This target is the PepSY-like domain-containing protein from Cytophagales.

Target sequence: MKNLKSFFLLAAGFFLLVSCEQLEDILPNSPKVPSEINNDFAERYPNAQDVEWEKEGDIWEGEFEANSVEVSVLYDANFNWVRTERDIPVDDLPVEAKDYIEANFPGGNLEEAATFESLEEGNGFVAELSQNGKEYELFFDEEGIFIRQEVEDED

Starting binder, a nanobody (both chains are numbered sequentially from their first residue as shown): QVQLVQSGGGLVQAGGSLRLSCAASVRITSFFTMGWYRQAPGKQRELVADIYGPSTTNYADSGKGRFTISRDNAKNTVYLQMNRLKPEDTAVYYCHAEKLGGYETGAWGQGTQVTVSS

Folding the sequences together gives this model.
């Protein structure tokens, strides 16, 4: 999540020298967002500015700031809203979630945390950590009880 | 729809303190973003402070160090404690609540006048 932000920030340095049409040729390719996603996003977040979109597989992720805090919005392959996340300090995770992480990922590098609201899993928390060459996203319910994880190799 | 009822506010001399309250009609959880905004005459509504997650707070520079936002989930109420008030803090203060999923423009309280005399 935060690595993608840094990548897009590096590309922004060419913005001032070109027209809007030529911007696509110089900045890293930002995929053109389906109109269904754009319309739903605009209704949900009418005050969002400078949203940056990325497509990962069939999933679309938009990132923007609200009140100086990063917000991520995910849409699925059918262009339906799936989840929105707002960053929190890792120390603000519920104690139950922190206890789970310590017990199951001792020595792991807890990198990021967020609150989320989702269509199918309700409200909860997500933590991002790295350990042994893998990146984990750990999902917890609103009480801080573990739901599931997603994992990928860093390389 | 979430309904927000504000209380507090009024006239205070510079250097004084006020506490604003905002009670919600539904249960407030860590998954609402609750905030205070203000609008002075002829100006745009601006963020003062918000609170979300278990205890995460953000403050606008104008009130940082003088204002404290807090939440009491048992009372479904958010507070803004304003200390060392200045004439520049004179505005209508609005409570706001929204969920992360958006789509709604959020709920606004009715507004509370704060007037700081010099």
């Amino acid at each position: 999540m935060k690595n993608l932000k840094s990548f897009f920030l590096l590309a922004a340095g060419f913005f001032l020298l070109v027209s809007c049409e030529q911007l696509e040729d110089i900045l890293p390719n930002s995929p053109k967002v389906p109109s269904e996603i754009n319309n739903d996003f605009a209704e949900r977040y009418p005050n969002a500015q400078d949203v940056e979109w990325e497509k990962e597989g069939d999933i679309w992720e938009g990132e923007f700031e609200a009140n100086s805090v990063e917000v991520s919005v995910l849409y699925d392959a059918n262009f339906n809203w799936v989840r929105t996340e707002r960053d929190i300090p890792v120390d603000d995770l519920p104690v139950e979630a922190k206890d789970y992480i310590e017990a199951n990922f001792p020595g792991g590098n807890l990198e990021e945390a967020a609150t989320f609201e989702s269509l199918e899993e309700g409200n909860g928390f997500v933590a991002e950590l790295s350990q042994n060459g893998k990146e984990y996203e750990l999902f917890f319910d609103e009480e801080g009880i573990f739901i599931r994880q997603e994992v990928e190799d860093e390389d | 729809q979430v309904q927000l009822v504000q209380s507090g506010g009024g006239l205070v001399q510079a250097g004084g303190s006020l506490r604003l309250s905002c009670a919600a009609s539904v249960r407030i959880t860590s998954f609402f973003t609750m905030g205070w905004y203000r609008q002075a005459p002829g100006k745009q509504r601006e963020l003062v402070a918000d609170i979300y997650g278990p205890s995460t707070t953000n403050y606008a520079d104008s009130g940082k160090g003088r204002f404290t936002i807090s939440r009491d989930n048992a009372k479904n109420t958010v507070y803004l404690q304003m200390n060392r008030l200045k004439p520049e803090d004179t505005a209508v203060y609005y409570c706001h609540a929204e969920k992360l999923g958006g789509y709604e423009t959020g709920a606004w309280g009715q507004g509370t006048q704060v007037t700081v005399s010099s």

Every structure and every outcome below is computed, with a model judging how well the two chains should bind; nothing has been measured.

The first round makes two edits to the starting nanobody, D50→S in CDR2 and L100→K in CDR3. The pair is strongly disfavored by the calculation, and the start remains the incumbent. Before the edits, the binder's D50 hydrogen-bonds to the target's N67 and forms a salt bridge with its R86, while L100 lies against T84, R86 and F116. Afterwards the model finds no placement it trusts. A likely reason is charge: serine gives up the negative partner of R86, and lysine brings a second positive charge near it.

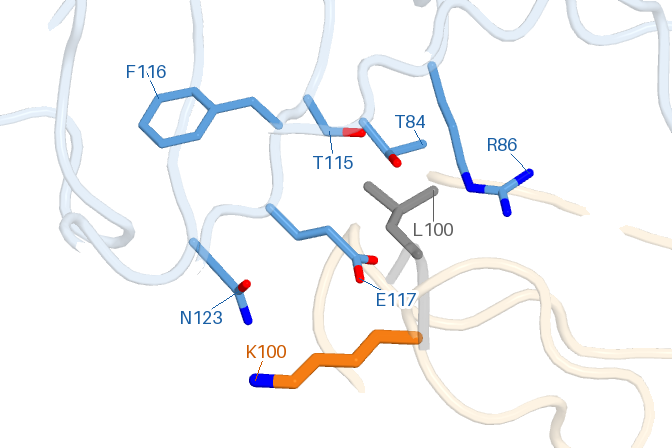
Close-up of the binder edit L100→K, with the old side chain in gray, the new one in orange and the target's T84, R86, T115, F116, E117 and N123 in blue. Here and below, any dashes link polar atoms that lie close in one sampled model; the text goes by what most predictions agree on, which may be fewer bonds.

The next round edits two CDR3 glycines, G102→A and G106→E. Predicted affinity rises, and both edits carry forward in a new incumbent. In the start, G102 only grazes the target's R44 and Y45. As alanine, it packs on W81, and its backbone hydrogen-bonds to R44, Y45 and E117. The new E106 makes only slight contact with N47, while elsewhere in the loop E98 gains a hydrogen bond to N67. The small nonpolar methyl group of A102 probably suits W81, though the round doesn't separate the two edits.

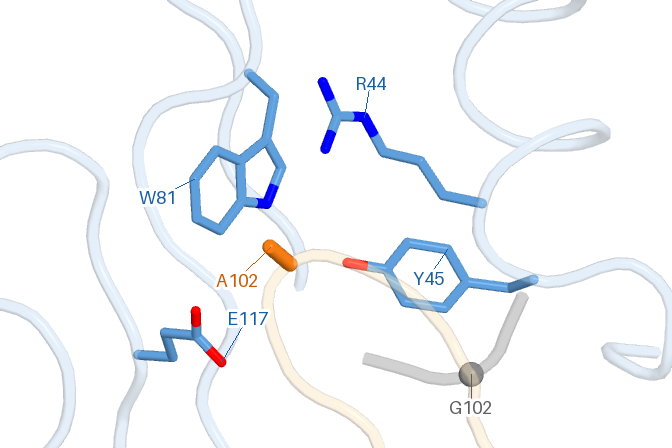
Close-up of the binder edit G102→A, with the old binder laid onto the new pose and the target's R44, Y45, W81 and E117 drawn.

Now come three edits at once: F31→L in CDR1, with Y52→Q and S55→T in CDR2. The trio ranks far lower, so the incumbent stands. In the incumbent, F31 packs on the target's T115, N123, G124, F125 and E142; Y52 packs on R86, I88 and T115 and hydrogen-bonds to T115; S55 hydrogen-bonds to D92. The variant has no dependable pose. Two aromatic rings disappear together, which plausibly costs much of the packing, but the share of each edit is unknown.

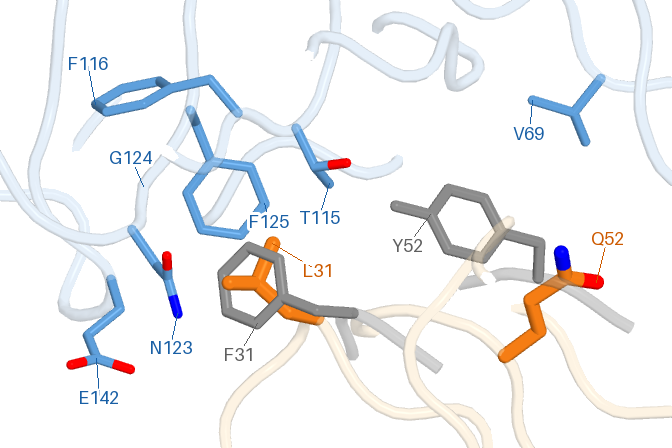
Close-up of the binder edits F31→L and Y52→Q, with the target's V69, T115, F116, N123, G124, F125 and E142 drawn.

D50→N and A102→F are tried next. They are predicted to impair binding severely, and neither is kept. In this incumbent D50 has only a light touch on the target's N67, whereas A102 sits against W81 with its backbone bonded to R44, Y45 and E117. The modelled interface is lost. Phenylalanine is far larger than alanine, so crowding near W81 is a reasonable inference.

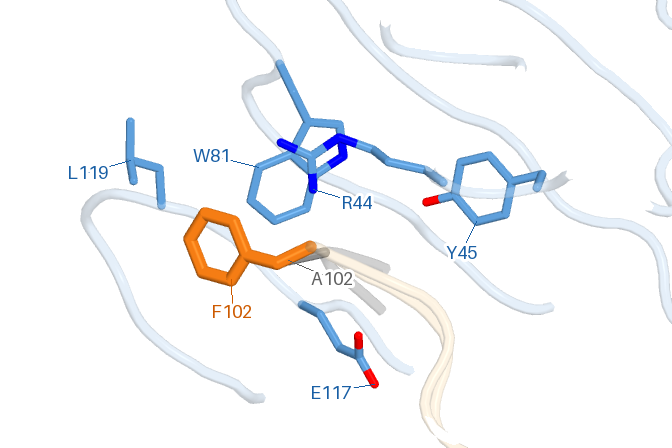
Close-up of the binder edit A102→F, with the target's R44, Y45, W81, E117 and L119 drawn.

The following round pairs S55→D in CDR2 with E98→D in CDR3. The calculation disfavors the pair heavily, leaving the incumbent unchanged. S55 had hydrogen-bonded to the target's D92, and E98 to N67; neither contact survives in a reliable pose. Aspartate at 55 would put a negative charge beside the negative D92, a probable source of repulsion. At 98 the charge is kept and the side chain is merely shorter.

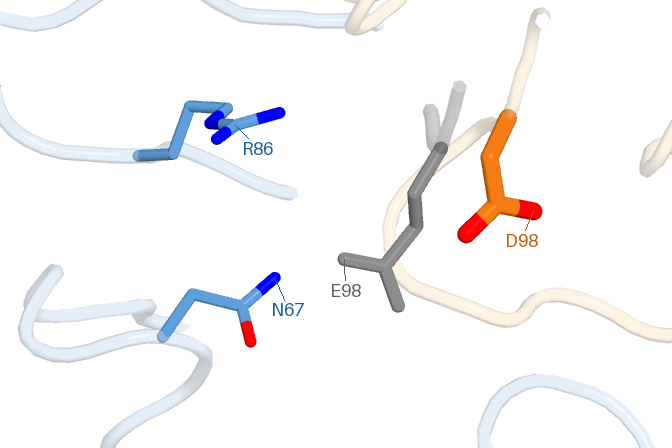
Close-up of the binder edit E98→D, with the target's N67 and R86 drawn.

F31→Q and L100→I form the next pair. Predicted affinity falls sharply, and the incumbent holds. F31 still covers T115, N123, G124, F125 and E142 on the target, while L100 now packs on Y45, F64 and R86. With both edits in place, no believable pose emerges. Glutamine lacks the aromatic ring, which may matter at 31. Isoleucine is as greasy as leucine, so the contacts don't show whether it does any harm.

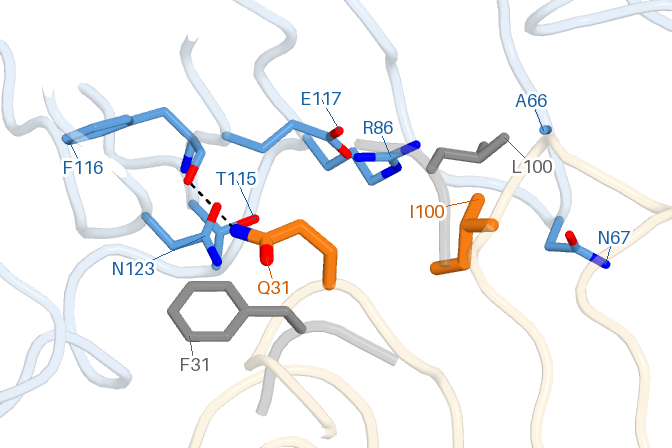
Close-up of the binder edits F31→Q and L100→I, with the target's A66, N67, R86, T115, F116, E117 and N123 drawn.

Another round changes P54→N, L100→P and E104→M. This variant ranks far below the incumbent and is dropped. P54 packs on the target's D92, and L100 on Y45, F64 and R86. E104 packs on Y45, P46 and N47, hydrogen-bonds to N47, and shares a backbone hydrogen bond with R44. The model can't place the variant with confidence. Methionine cannot replace glutamate's charge or its hydrogen bonds, a plausible part of the loss, but three edits are mixed here.

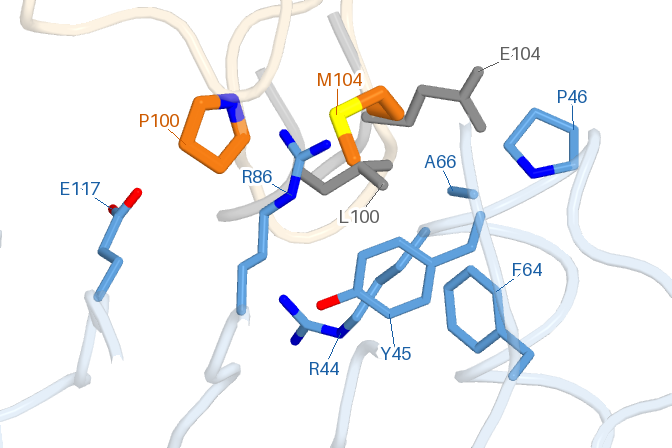
Close-up of the binder edits E104→M and L100→P, with the variant laid onto the earlier design's pose and the target's R44, Y45, P46, F64, A66, R86 and E117 drawn.

N58→L in CDR2 joins E104→Q in CDR3. Together they are predicted to impair binding by a wide margin, and the incumbent stays. N58 merely brushes the target's S68, while E104 has the fuller set of contacts with R44, Y45, P46 and N47. Again the pose dissolves. Glutamine keeps nearly the size of glutamate but not its charge, so charge near R44 may count; the leucine could contribute too.

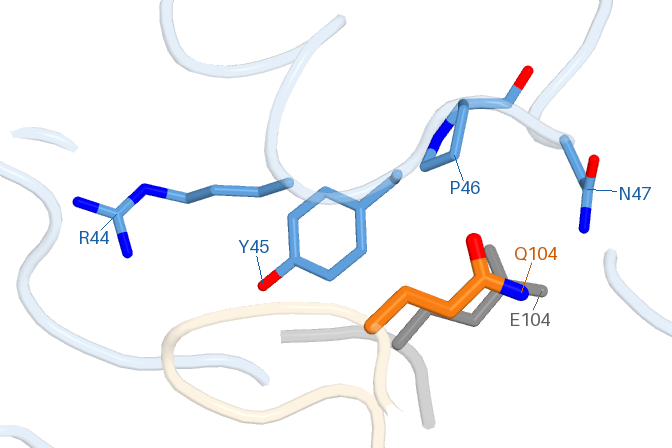
Close-up of the binder edit E104→Q, with the target's R44, Y45, P46 and N47 drawn.

The edits T56→R and A102→Q follow. The outcome is a large drop in predicted binding, and both are discarded. T56 lightly touches the target's V69, P89 and D92; A102 keeps its packing on W81 and its backbone hydrogen bonds. No trustworthy interface remains. As with phenylalanine, glutamine is bulkier than alanine, and lack of room at 102 is the likelier inference, although T56→R isn't cleared.

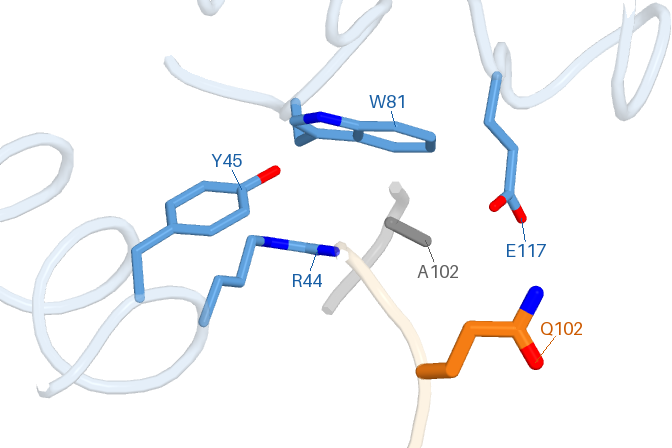
Close-up of the binder edit A102→Q, with the variant laid onto the earlier design's pose and the target's R44, Y45, W81 and E117 drawn.

N58→Y and G101→H come next. Far from improving on the incumbent, the pair ranks much lower. N58 has little contact to lose, just a touch on the target's S68. G101 uses its backbone to hydrogen-bond to Y45 and T84, and the variant has no settled pose in which to keep those bonds. Histidine puts a sizeable side chain where glycine has none, which probably disturbs this close backbone contact.

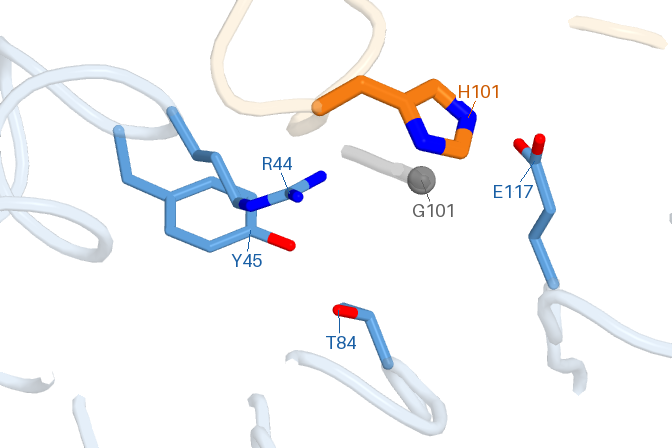
Close-up of the binder edit G101→H, with the variant laid onto the earlier design's pose and the target's R44, Y45, T84 and E117 drawn.

Three positions change in the next round: F31→G, S55→Y and E104→D. The calculation strongly disfavors the combination, and the incumbent survives. At stake are F31's packing on the target's T115, N123, G124, F125 and E142, S55's hydrogen bond to D92, and E104's contacts with R44, Y45, P46 and N47. None is seen in a confident model. Glycine removes the whole ring at 31, a likely loss, but the other two edits may share the blame.

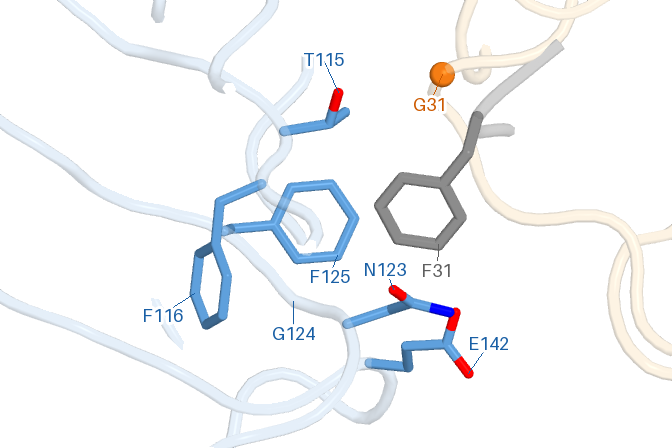
Close-up of the binder edit F31→G, with the target's T115, F116, N123, G124, F125 and E142 drawn.

The next three edits are P54→Q, S55→R and E104→Y. The set is predicted to improve binding, and all three carry forward in a new incumbent. Q54 packs on the target's P94 and F125. R55 hydrogen-bonds to the backbone of D91 and L93 and packs on D92, despite lying near the like-charged K98. Y104 gives up E104's several contacts and packs on R44 alone. The pose shifts as well: F32 now packs on T84, R86 and T115, while F31 loses much of its packing. Arginine's positive charge probably suits the acidic D91 and D92, but the three edits are not isolated.

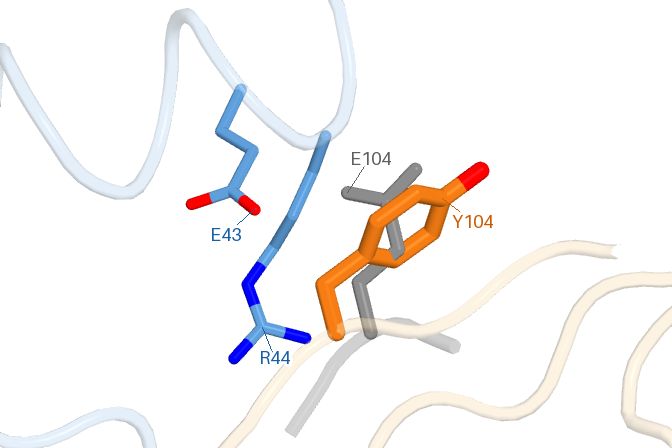
Close-up of the binder edit E104→Y, with the old binder laid onto the new pose and the target's E43 and R44 drawn.

From this new incumbent, Q54→M and L100→D are tried. Predicted affinity falls a long way, and neither is adopted. L100 had packed on the target's W81, T84 and E117; D100 instead packs on Y45 and forms a salt bridge with R86. M54 just skims D92, F32 loses its packing on T84, R86 and T115, and F31 returns to T115 and N123. One new salt bridge evidently doesn't compensate in the model, perhaps because a charged side chain replaces a greasy one.

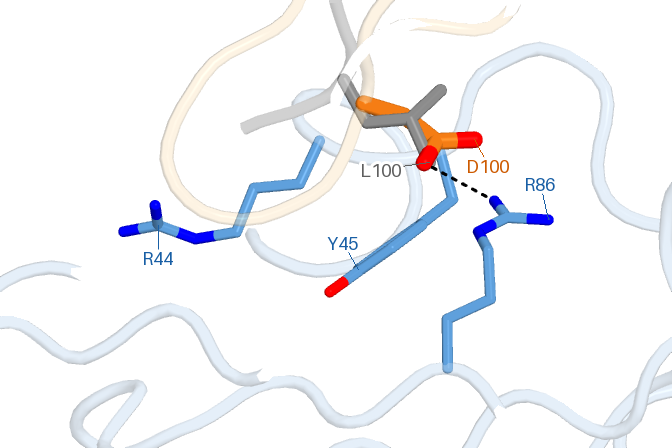
Close-up of the binder edit L100→D, with the old binder laid onto the new pose and the target's R44, Y45 and R86 drawn.

Another trio follows: Y52→Q, K99→Q and L100→E. It ranks far lower, and the incumbent is retained. Y52 packs on the target's R86, D87, I88 and T115 and hydrogen-bonds to the backbone of D87. K99 scarcely meets E117, while L100 packs on W81, T84 and E117. The variant yields no secure pose. Losing an aromatic ring at 52 and a greasy side chain at 100 plausibly weakens the packing, in proportions the round can't reveal.

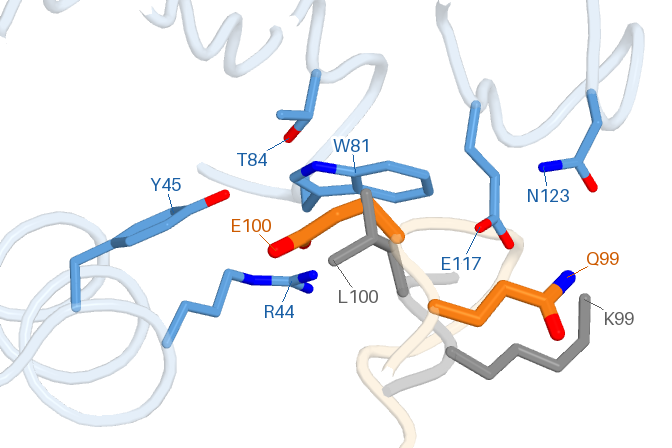
Close-up of the binder edits L100→E and K99→Q, with the variant laid onto the earlier design's pose and the target's R44, Y45, W81, T84, E117 and N123 drawn.

The last round edits Q54→P, R55→T and Y104→Q. The calculation disfavors them, though less severely than many earlier sets, and the incumbent remains. P54 packs on the target's D92, T55 packs on and hydrogen-bonds to D92, and Q104 regains contacts with R44, Y45, P46 and N47. Yet F32 again leaves T84, R86 and T115 as F31 moves back to T115 and N123. Threonine lacks arginine's charge and reach, so losing the bonds to the backbone of D91 and L93 may matter.

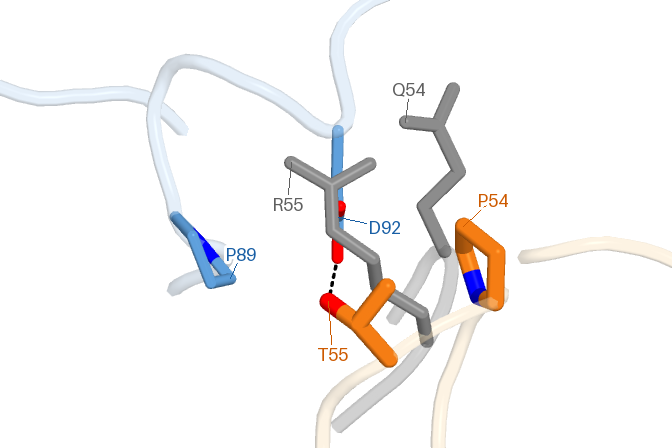
Close-up of the binder edits R55→T and Q54→P, with the old binder laid onto the new pose and the target's P89 and D92 drawn.

The overall best is therefore the incumbent carrying G102→A, G106→E, P54→Q, S55→R and E104→Y, ranked far above the start by the predictions.

Final binder: QVQLVQSGGGLVQAGGSLRLSCAASVRITSFFTMGWYRQAPGKQRELVADIYGQRTTNYADSGKGRFTISRDNAKNTVYLQMNRLKPEDTAVYYCHAEKLGAYYTEAWGQGTQVTVSS

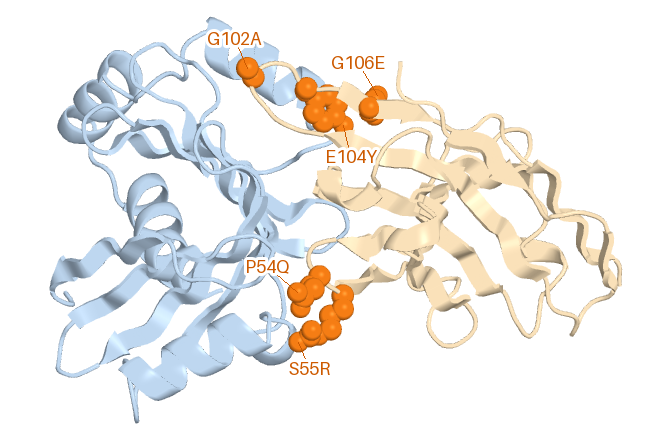
The whole final complex, with the target in pale blue, the binder in pale orange and the side chains that differ from the start as orange spheres.

What does this target want from a binder? The predictions favor a CDR3 that keeps leucine at 100, against the target's W81, T84 and E117: lysine, isoleucine, proline, aspartate and glutamate all appear in sets that fare far worse. They favor glycine at 101 and small alanine at 102, with bulk avoided at both. At 104, tyrosine against R44 belongs to the best design, while methionine, glutamine and aspartate all sit in losing sets. In CDR2, D50 faces N67 and R86 and is best left acidic, Y52 should stay aromatic over R86, D87, I88 and T115, and a long, positive R55 suits the stretch from D91 to L93, with Q54 beside it on P94 and F125. In CDR1, an aromatic F32 covers T84, R86 and T115 in the best pose; F31 did that kind of work in the earlier one, where no replacement was tolerated. Because every round combined edits, these are leanings for each position, not proofs, and whether the final design truly binds is unknown.